Tuning a minibinder against 6-carboxy-5,6,7,8-tetrahydropterin synthase

The starting design was a helical minibinder of 63 residues, modelled against bacterial 6-carboxy-5,6,7,8-tetrahydropterin synthase. Every structure and binding outcome here came from prediction, and none was measured.

Target: MYELTVRSHFDAAHFLKNYQGKCAHIHGHTWQVEVKIRGNNLDETGMLVDFSLVKKNLRAIAGQLDHSLLNDLAFFKDINPTAENISKIIFYKMEESLKEYPVSVNSVTVWESPGAAATFIKDEEEGGE

Starting design: DEREEIERVLRRMKEARDRGDFEEELRLFYEFMRLAKEGDVHRHFRAFLAVQGGDEDALKLLQ

The binder sat mainly on its second and third helices. Helix 2 laid Phe22, Leu26, Phe29 and Tyr30 across target loops containing Ile26 and Leu69. Helix 3 set Phe45, Phe48 and Leu49 against the target's strands around Asp11 and Gly28, with Val41 and His42 beside the target's His67. From helix 1, Arg17 reached the target's His25. Each round made replacements in the baseline, meaning the best design so far, and was judged against it.

Round 1. Phe45→Ile and Gln52→Glu, both on helix 3, sharply reduced predicted binding. Phe45 had covered the target's Asp11, Ala12 and His67, while Gln52 had rested on its His27 and hydrogen-bonded to its Gly28 backbone. The variant could not be placed on the target with confidence. Losing a broad ring or adding a negative charge might each have hurt, but the two could not be separated.

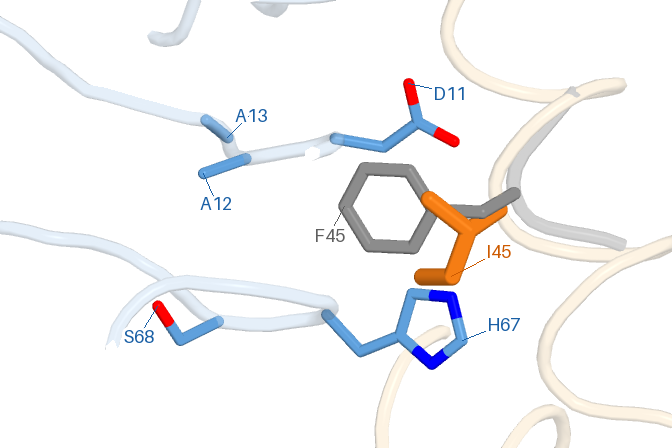
Phe45→Ile near Asp11, Ala12 and His67, with the old side chain in gray, the new one in orange and target residues in blue. Only one of the repeated predictions is pictured each time, with dashes for its possible hydrogen bonds; some don't hold up in repeat predictions, and the text doesn't count them.

Round 2. Val41→Ile on helix 3 left predicted binding essentially unchanged. Both side chains leaned on the target's His67, so the extra carbon found no new partner. Elsewhere, the binder's Met33 lost touch with the target's Ser68. Valine stayed.

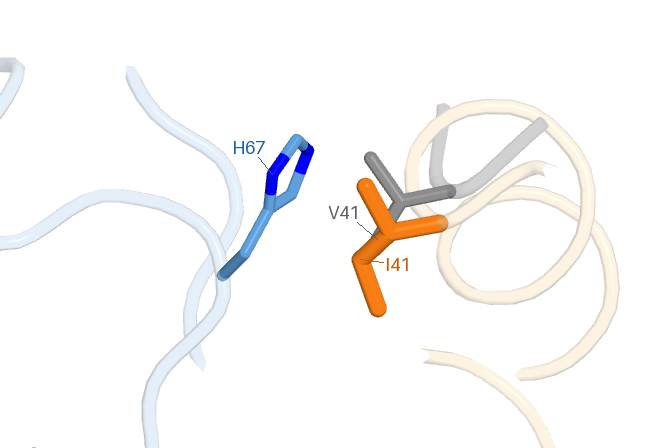
Val41→Ile beside the target's His67.

Round 3. Leu49→Ile, further along helix 3, came out ahead in the prediction and entered the baseline. Isoleucine lay against the same target strand residues as leucine: Asp11, Gly28 and His29. The binder's Glu25 also gained a hydrogen bond to the target's Ile26 backbone. Branching closer to the main chain may have seated the binder a little differently, though the local contacts did not explain the gain.

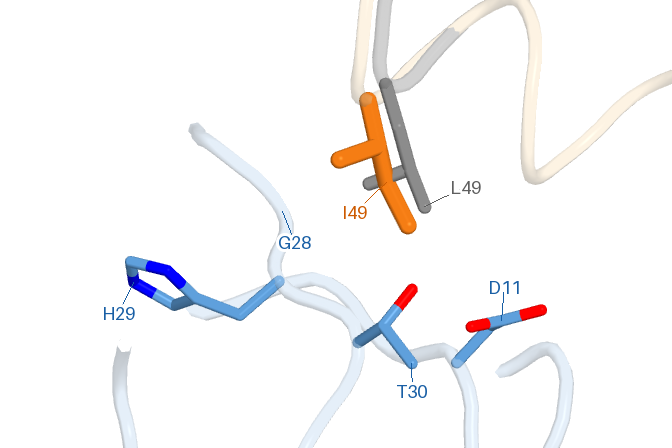
Leu49→Ile against the target's Asp11, Gly28, His29 and Thr30.

Round 4. With Arg17→Tyr on helix 1 and Phe48→Ser on helix 3, the design ranked far worse and was dropped. Arg17 had lain against the target's His25, and Phe48 against its Ala13 and His27. No reliable bound arrangement emerged. Serine is too small to cover what a phenyl ring covers, which is a plausible cause, but the tyrosine could also have contributed.

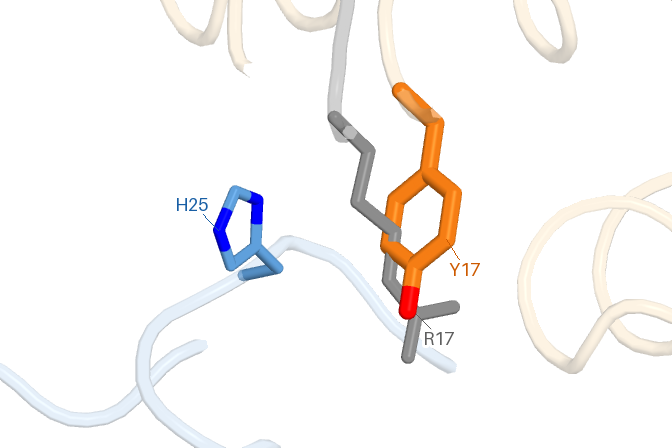
Arg17→Tyr next to the target's His25.

Round 5. Met33→Gln on helix 2, together with Val41→Ile, made no real difference to predicted binding. Where methionine had packed against the target's Ser68, glutamine hydrogen-bonded to the backbone of neighbouring His67. Ile41 touched that histidine just as valine had. Exchanging packing for a polar contact looked like an even trade, and neither replacement was kept.

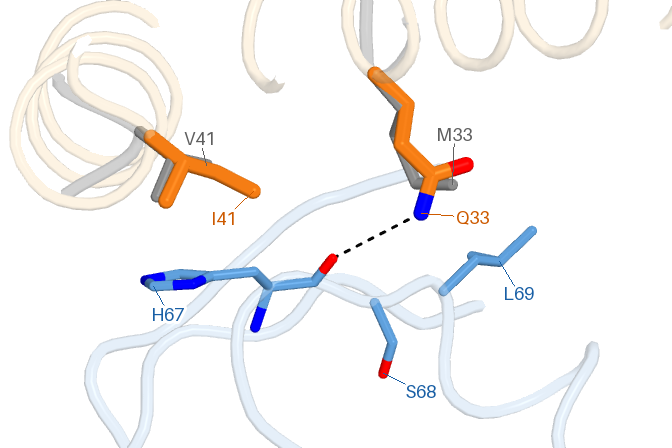
Met33→Gln and Val41→Ile along the target's His67, Ser68 and Leu69.

Round 6. His42→Arg and Phe45→Trp, a turn apart on helix 3, improved predicted binding. His42 had packed on and hydrogen-bonded to the target's His67. Arginine kept a hydrogen bond there and added salt bridges to the target's Asp11 and Asp66. Tryptophan retained the phenylalanine's contacts with Asp11, Ala12 and His67 and spread onto Ala13 and Ser68. Charge pairing and a wider ring were both plausible benefits, though this round could not apportion them. Both joined the baseline, which lost the backbone hydrogen bond made by the binder's Glu25.

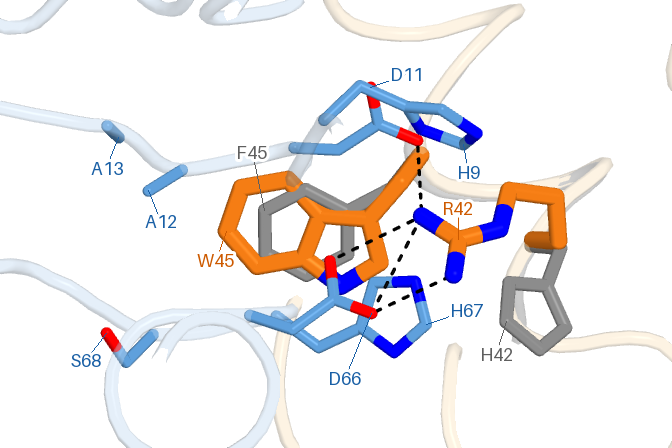
Phe45→Trp and His42→Arg among the target's Asp11, Ala12, Ala13, Asp66, His67 and Ser68.

Round 7. Arg46→Ile on helix 3 ranked about level with the baseline and was not adopted. The arginine had formed a salt bridge with the target's Asp11 and a hydrogen bond with its Thr30, and isoleucine only grazed them. The binder's Arg42 also let go of the target's Asp66 and His67. These polar links seemed to be worth little, perhaps because water competes well for exposed charges.

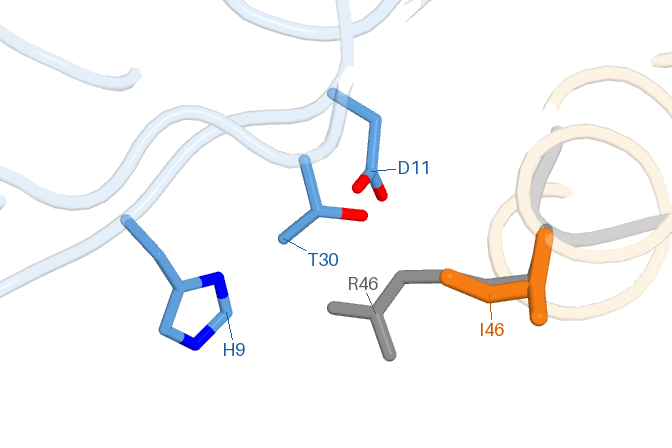
Arg46→Ile near the target's His9, Asp11 and Thr30.

Round 8. The pair Arg42→Tyr and Ile49→Tyr came out behind in the prediction, so the baseline held. Tyr42 hardly reached the target's Asp11 and His67 and could not replace the arginine's salt bridges. Tyr49 kept the isoleucine's packing partners and added hydrogen bonds to Asp11 and the His29 backbone, while the binder's Arg46 lost its hold on Asp11. The bulky ring at 49 may have crowded the strands, but either tyrosine could have been responsible.

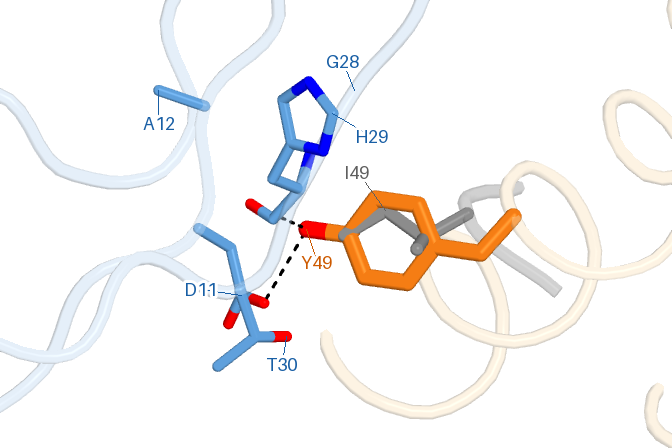
Ile49→Tyr over the target's Asp11, Gly28 and His29.

Round 9. Phe29→Lys, in the middle of helix 2, reduced predicted binding by a wide margin and was discarded. The phenyl ring had spanned the target's Ala13, Ile26 and Leu69. Lysine kept only Ile26, adding a hydrogen bond to its backbone, and the binder's Arg17 and Phe22 lost contacts too. A flexible, charged side chain was probably a poor substitute on such a nonpolar patch.

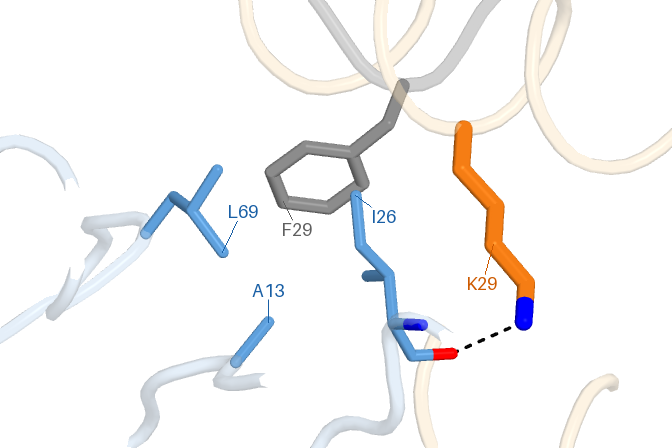
Phe29→Lys among the target's Ala13, Ile26 and Leu69.

Round 10. After Val41→Pro and Ile49→Leu, predicted binding was about the same, and neither was carried forward. Proline made only glancing contact with the target's His67, while leucine took over the isoleucine's strand contacts. The binder's Arg42 lost its salt bridges, and its Phe22 gained packing on the target's loop from Cys23 to His25. Since this undid round 3 at no clear cost, isoleucine's advantage may have depended on its neighbours.

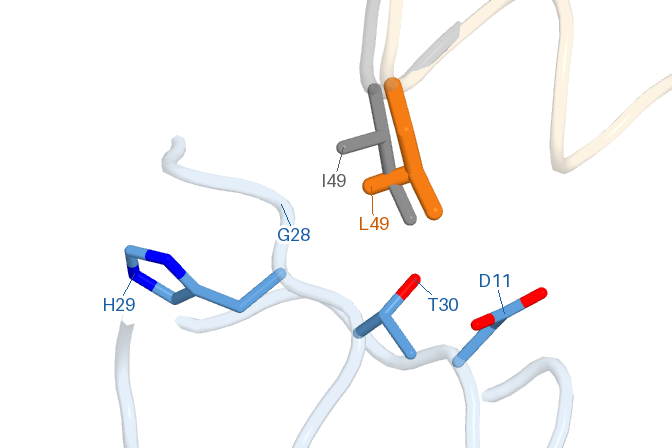
Ile49→Leu against the target's Asp11, Gly28, His29 and Thr30.

Round 11. Tyr30→Lys on helix 2 and Trp45→His on helix 3 put the design far behind in the prediction, and both were dropped. Tyr30 had packed on the target's Leu69 and Asp72 and hydrogen-bonded to the latter, whereas lysine offered only a salt bridge to Asp72. His45 stayed on the target's Asp11 and Ala12, hydrogen-bonding to the Ala12 backbone, but gave up Ala13, His67 and Ser68. The new polar bonds apparently could not pay for the lost aromatic surface, although each position's share was unknown.

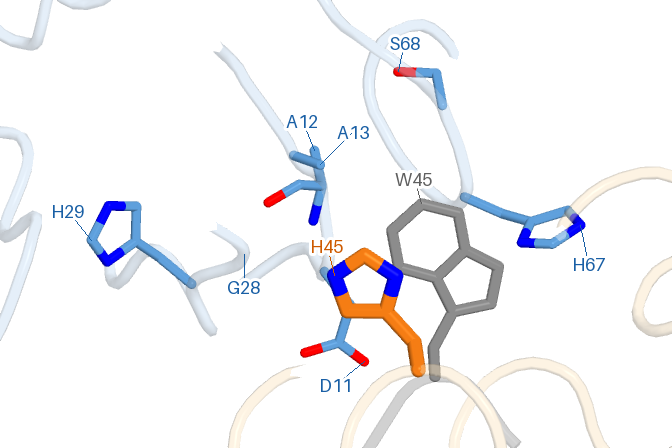
Trp45→His near the target's Asp11, Ala12, Ala13, His67 and Ser68.

Round 12. Val41→Ile, now alone on the baseline containing Arg42 and Trp45, ranked neither better nor worse and was not retained. Like valine, it touched only the target's His67. Next door, the binder's Arg42 lost its salt bridges and its hydrogen bond without an evident penalty.

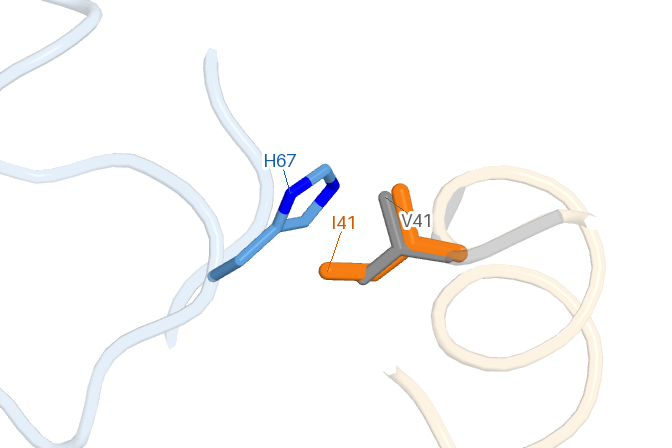
Val41→Ile alongside the target's His67.

Round 13. Arg42→Ala left predicted binding roughly where it was. Alanine scarcely touched the target's Asp11 and His67, the salt bridges to Asp11 and Asp66 vanished, and the binder's Arg46 lost its contacts as well. That so much could go unmissed suggested that Trp45 had supplied most of the gain in round 6. Arginine remained in the baseline.

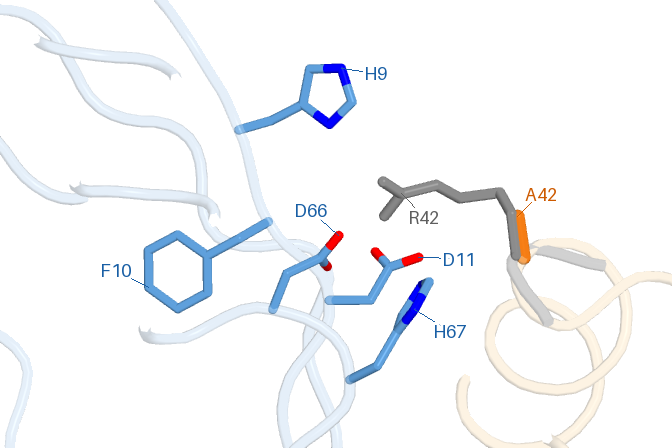
Arg42→Ala near the target's Asp11, Asp66 and His67.

Round 14. Val41→Ile with Gly53→Lys, both on helix 3, ranked better, and the pair became part of the baseline. Ile41 again rested on the target's His67, and neither glycine nor lysine at 53 made lasting contact with the target. Farther away, the binder's Arg17 gained a hydrogen bond to the target's Ile26 backbone and Phe22 picked up Cys23 and Ala24, while Arg42 and Arg46 shed polar contacts. Ile41 alone had been neutral in round 12, which pointed to Lys53 or the combination. Lysine favors a helix more than glycine does, so the benefit may have been indirect.

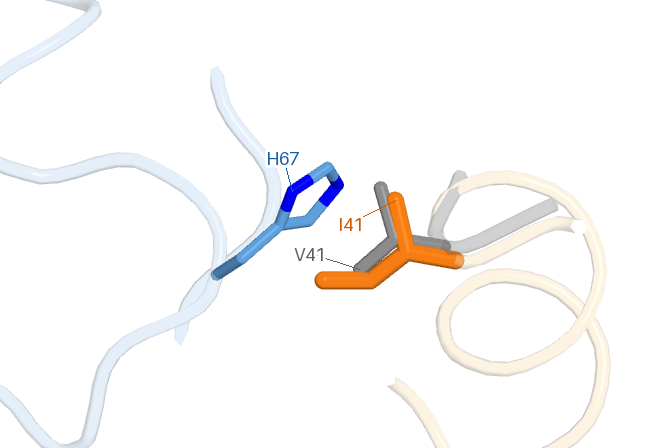
Val41→Ile at the target's His67.

Round 15. Predicted binding was greatly reduced by Glu25→His on helix 2 combined with Ile41→Thr, and neither was kept. The glutamate had packed on the target's His25 and Ile26 and hydrogen-bonded to the Ile26 backbone. Histidine kept only the Ile26 packing, and the binder's Arg17 lost its own bond to that backbone. Thr41 still touched the target's His67. A looser grip on the Ile26 loop was a likely cause, though a cost from the more polar threonine could not be excluded.

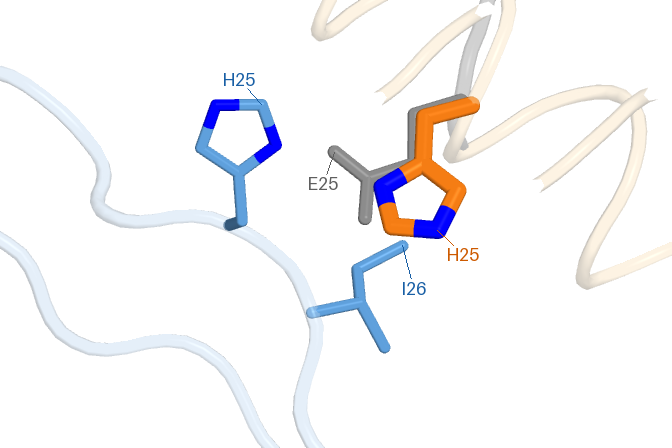
Glu25→His facing the target's His25 and Ile26.

Round 16. Phe29→Tyr ranked worse, so phenylalanine stayed. Tyrosine still packed on the target's Ile26 and Leu69 and hydrogen-bonded to the Leu69 backbone, but it lost Ala13. The binder's Tyr30 and Met33 also slipped off the target's Leu69 and Ser68, respectively. As with lysine, a polar group seemed to suit this spot poorly, and keeping the ring may explain why the loss was smaller.

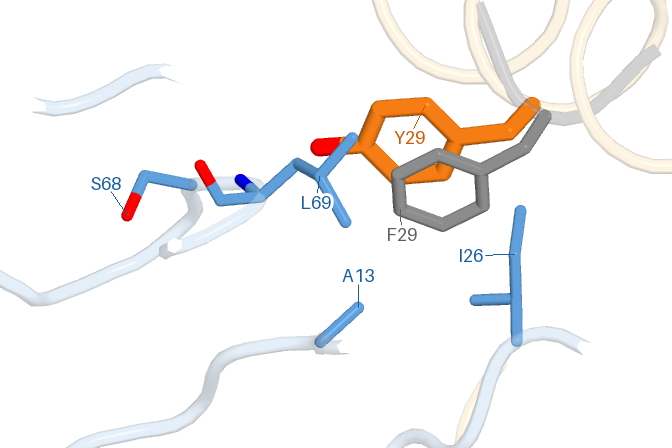
Phe29→Tyr among the target's Ala13, Ile26, Ser68 and Leu69.

Round 17. Met33→Gln by itself left predicted binding effectively unchanged and was set aside. Methionine's packing on the target's Ser68 and Leu69 gave way to a hydrogen bond with the His67 backbone. This echoed round 5 and suggested that the position could take either kind of side chain.

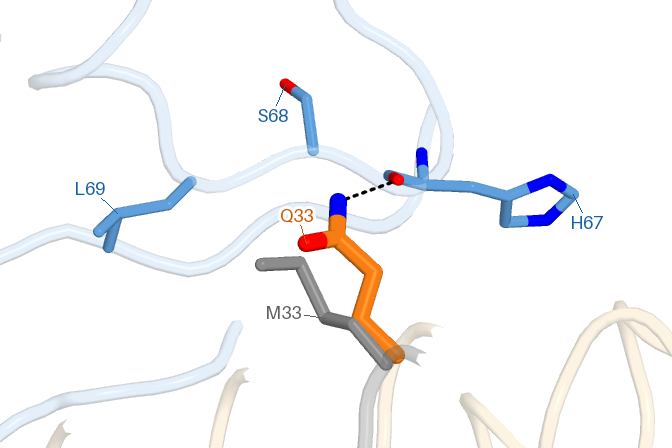
Met33→Gln beside the target's His67, Ser68 and Leu69.

The best design overall was the baseline from round 14, carrying Val41→Ile, His42→Arg, Phe45→Trp, Leu49→Ile and Gly53→Lys, all on helix 3. It ranked far better than the start, and its interface was predicted with confidence.

Final design: DEREEIERVLRRMKEARDRGDFEEELRLFYEFMRLAKEGDIRRHWRAFIAVQKGDEDALKLLQ

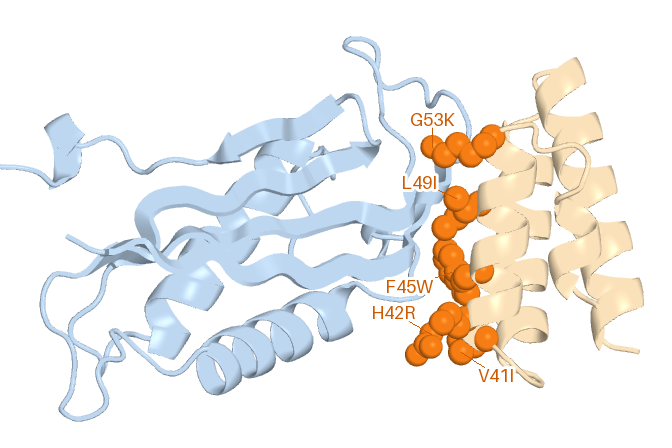
The whole final complex, with the target in pale blue, the binder in pale orange and the side chains that differ from the start as orange spheres.

On this target, the predictions favored broad aromatic coverage. The clearest case was phenylalanine at binder position 29, spanning the target's Ala13, Ile26 and Leu69. Tryptophan at 45 appeared to do a similar job between the target's Asp11 strand and His67 loop. The binder's Tyr30, Phe48, Glu25 and Arg17 looked worth preserving, though each was replaced only as part of a pair, and Phe22 and Leu26 contributed contacts but went untested.

Elsewhere on the binder, the predictions favored a compact aliphatic residue at 49 and, tentatively, lysine over glycine at 53 alongside Ile41. Positions 33, 41, 42 and 46 were fairly tolerant, and salt bridges to the target's Asp11 and Asp66 appeared dispensable. What the predictions argued against was putting a polar group at 29, shrinking the aromatic side chains, or expecting a new hydrogen bond to make up for lost packing.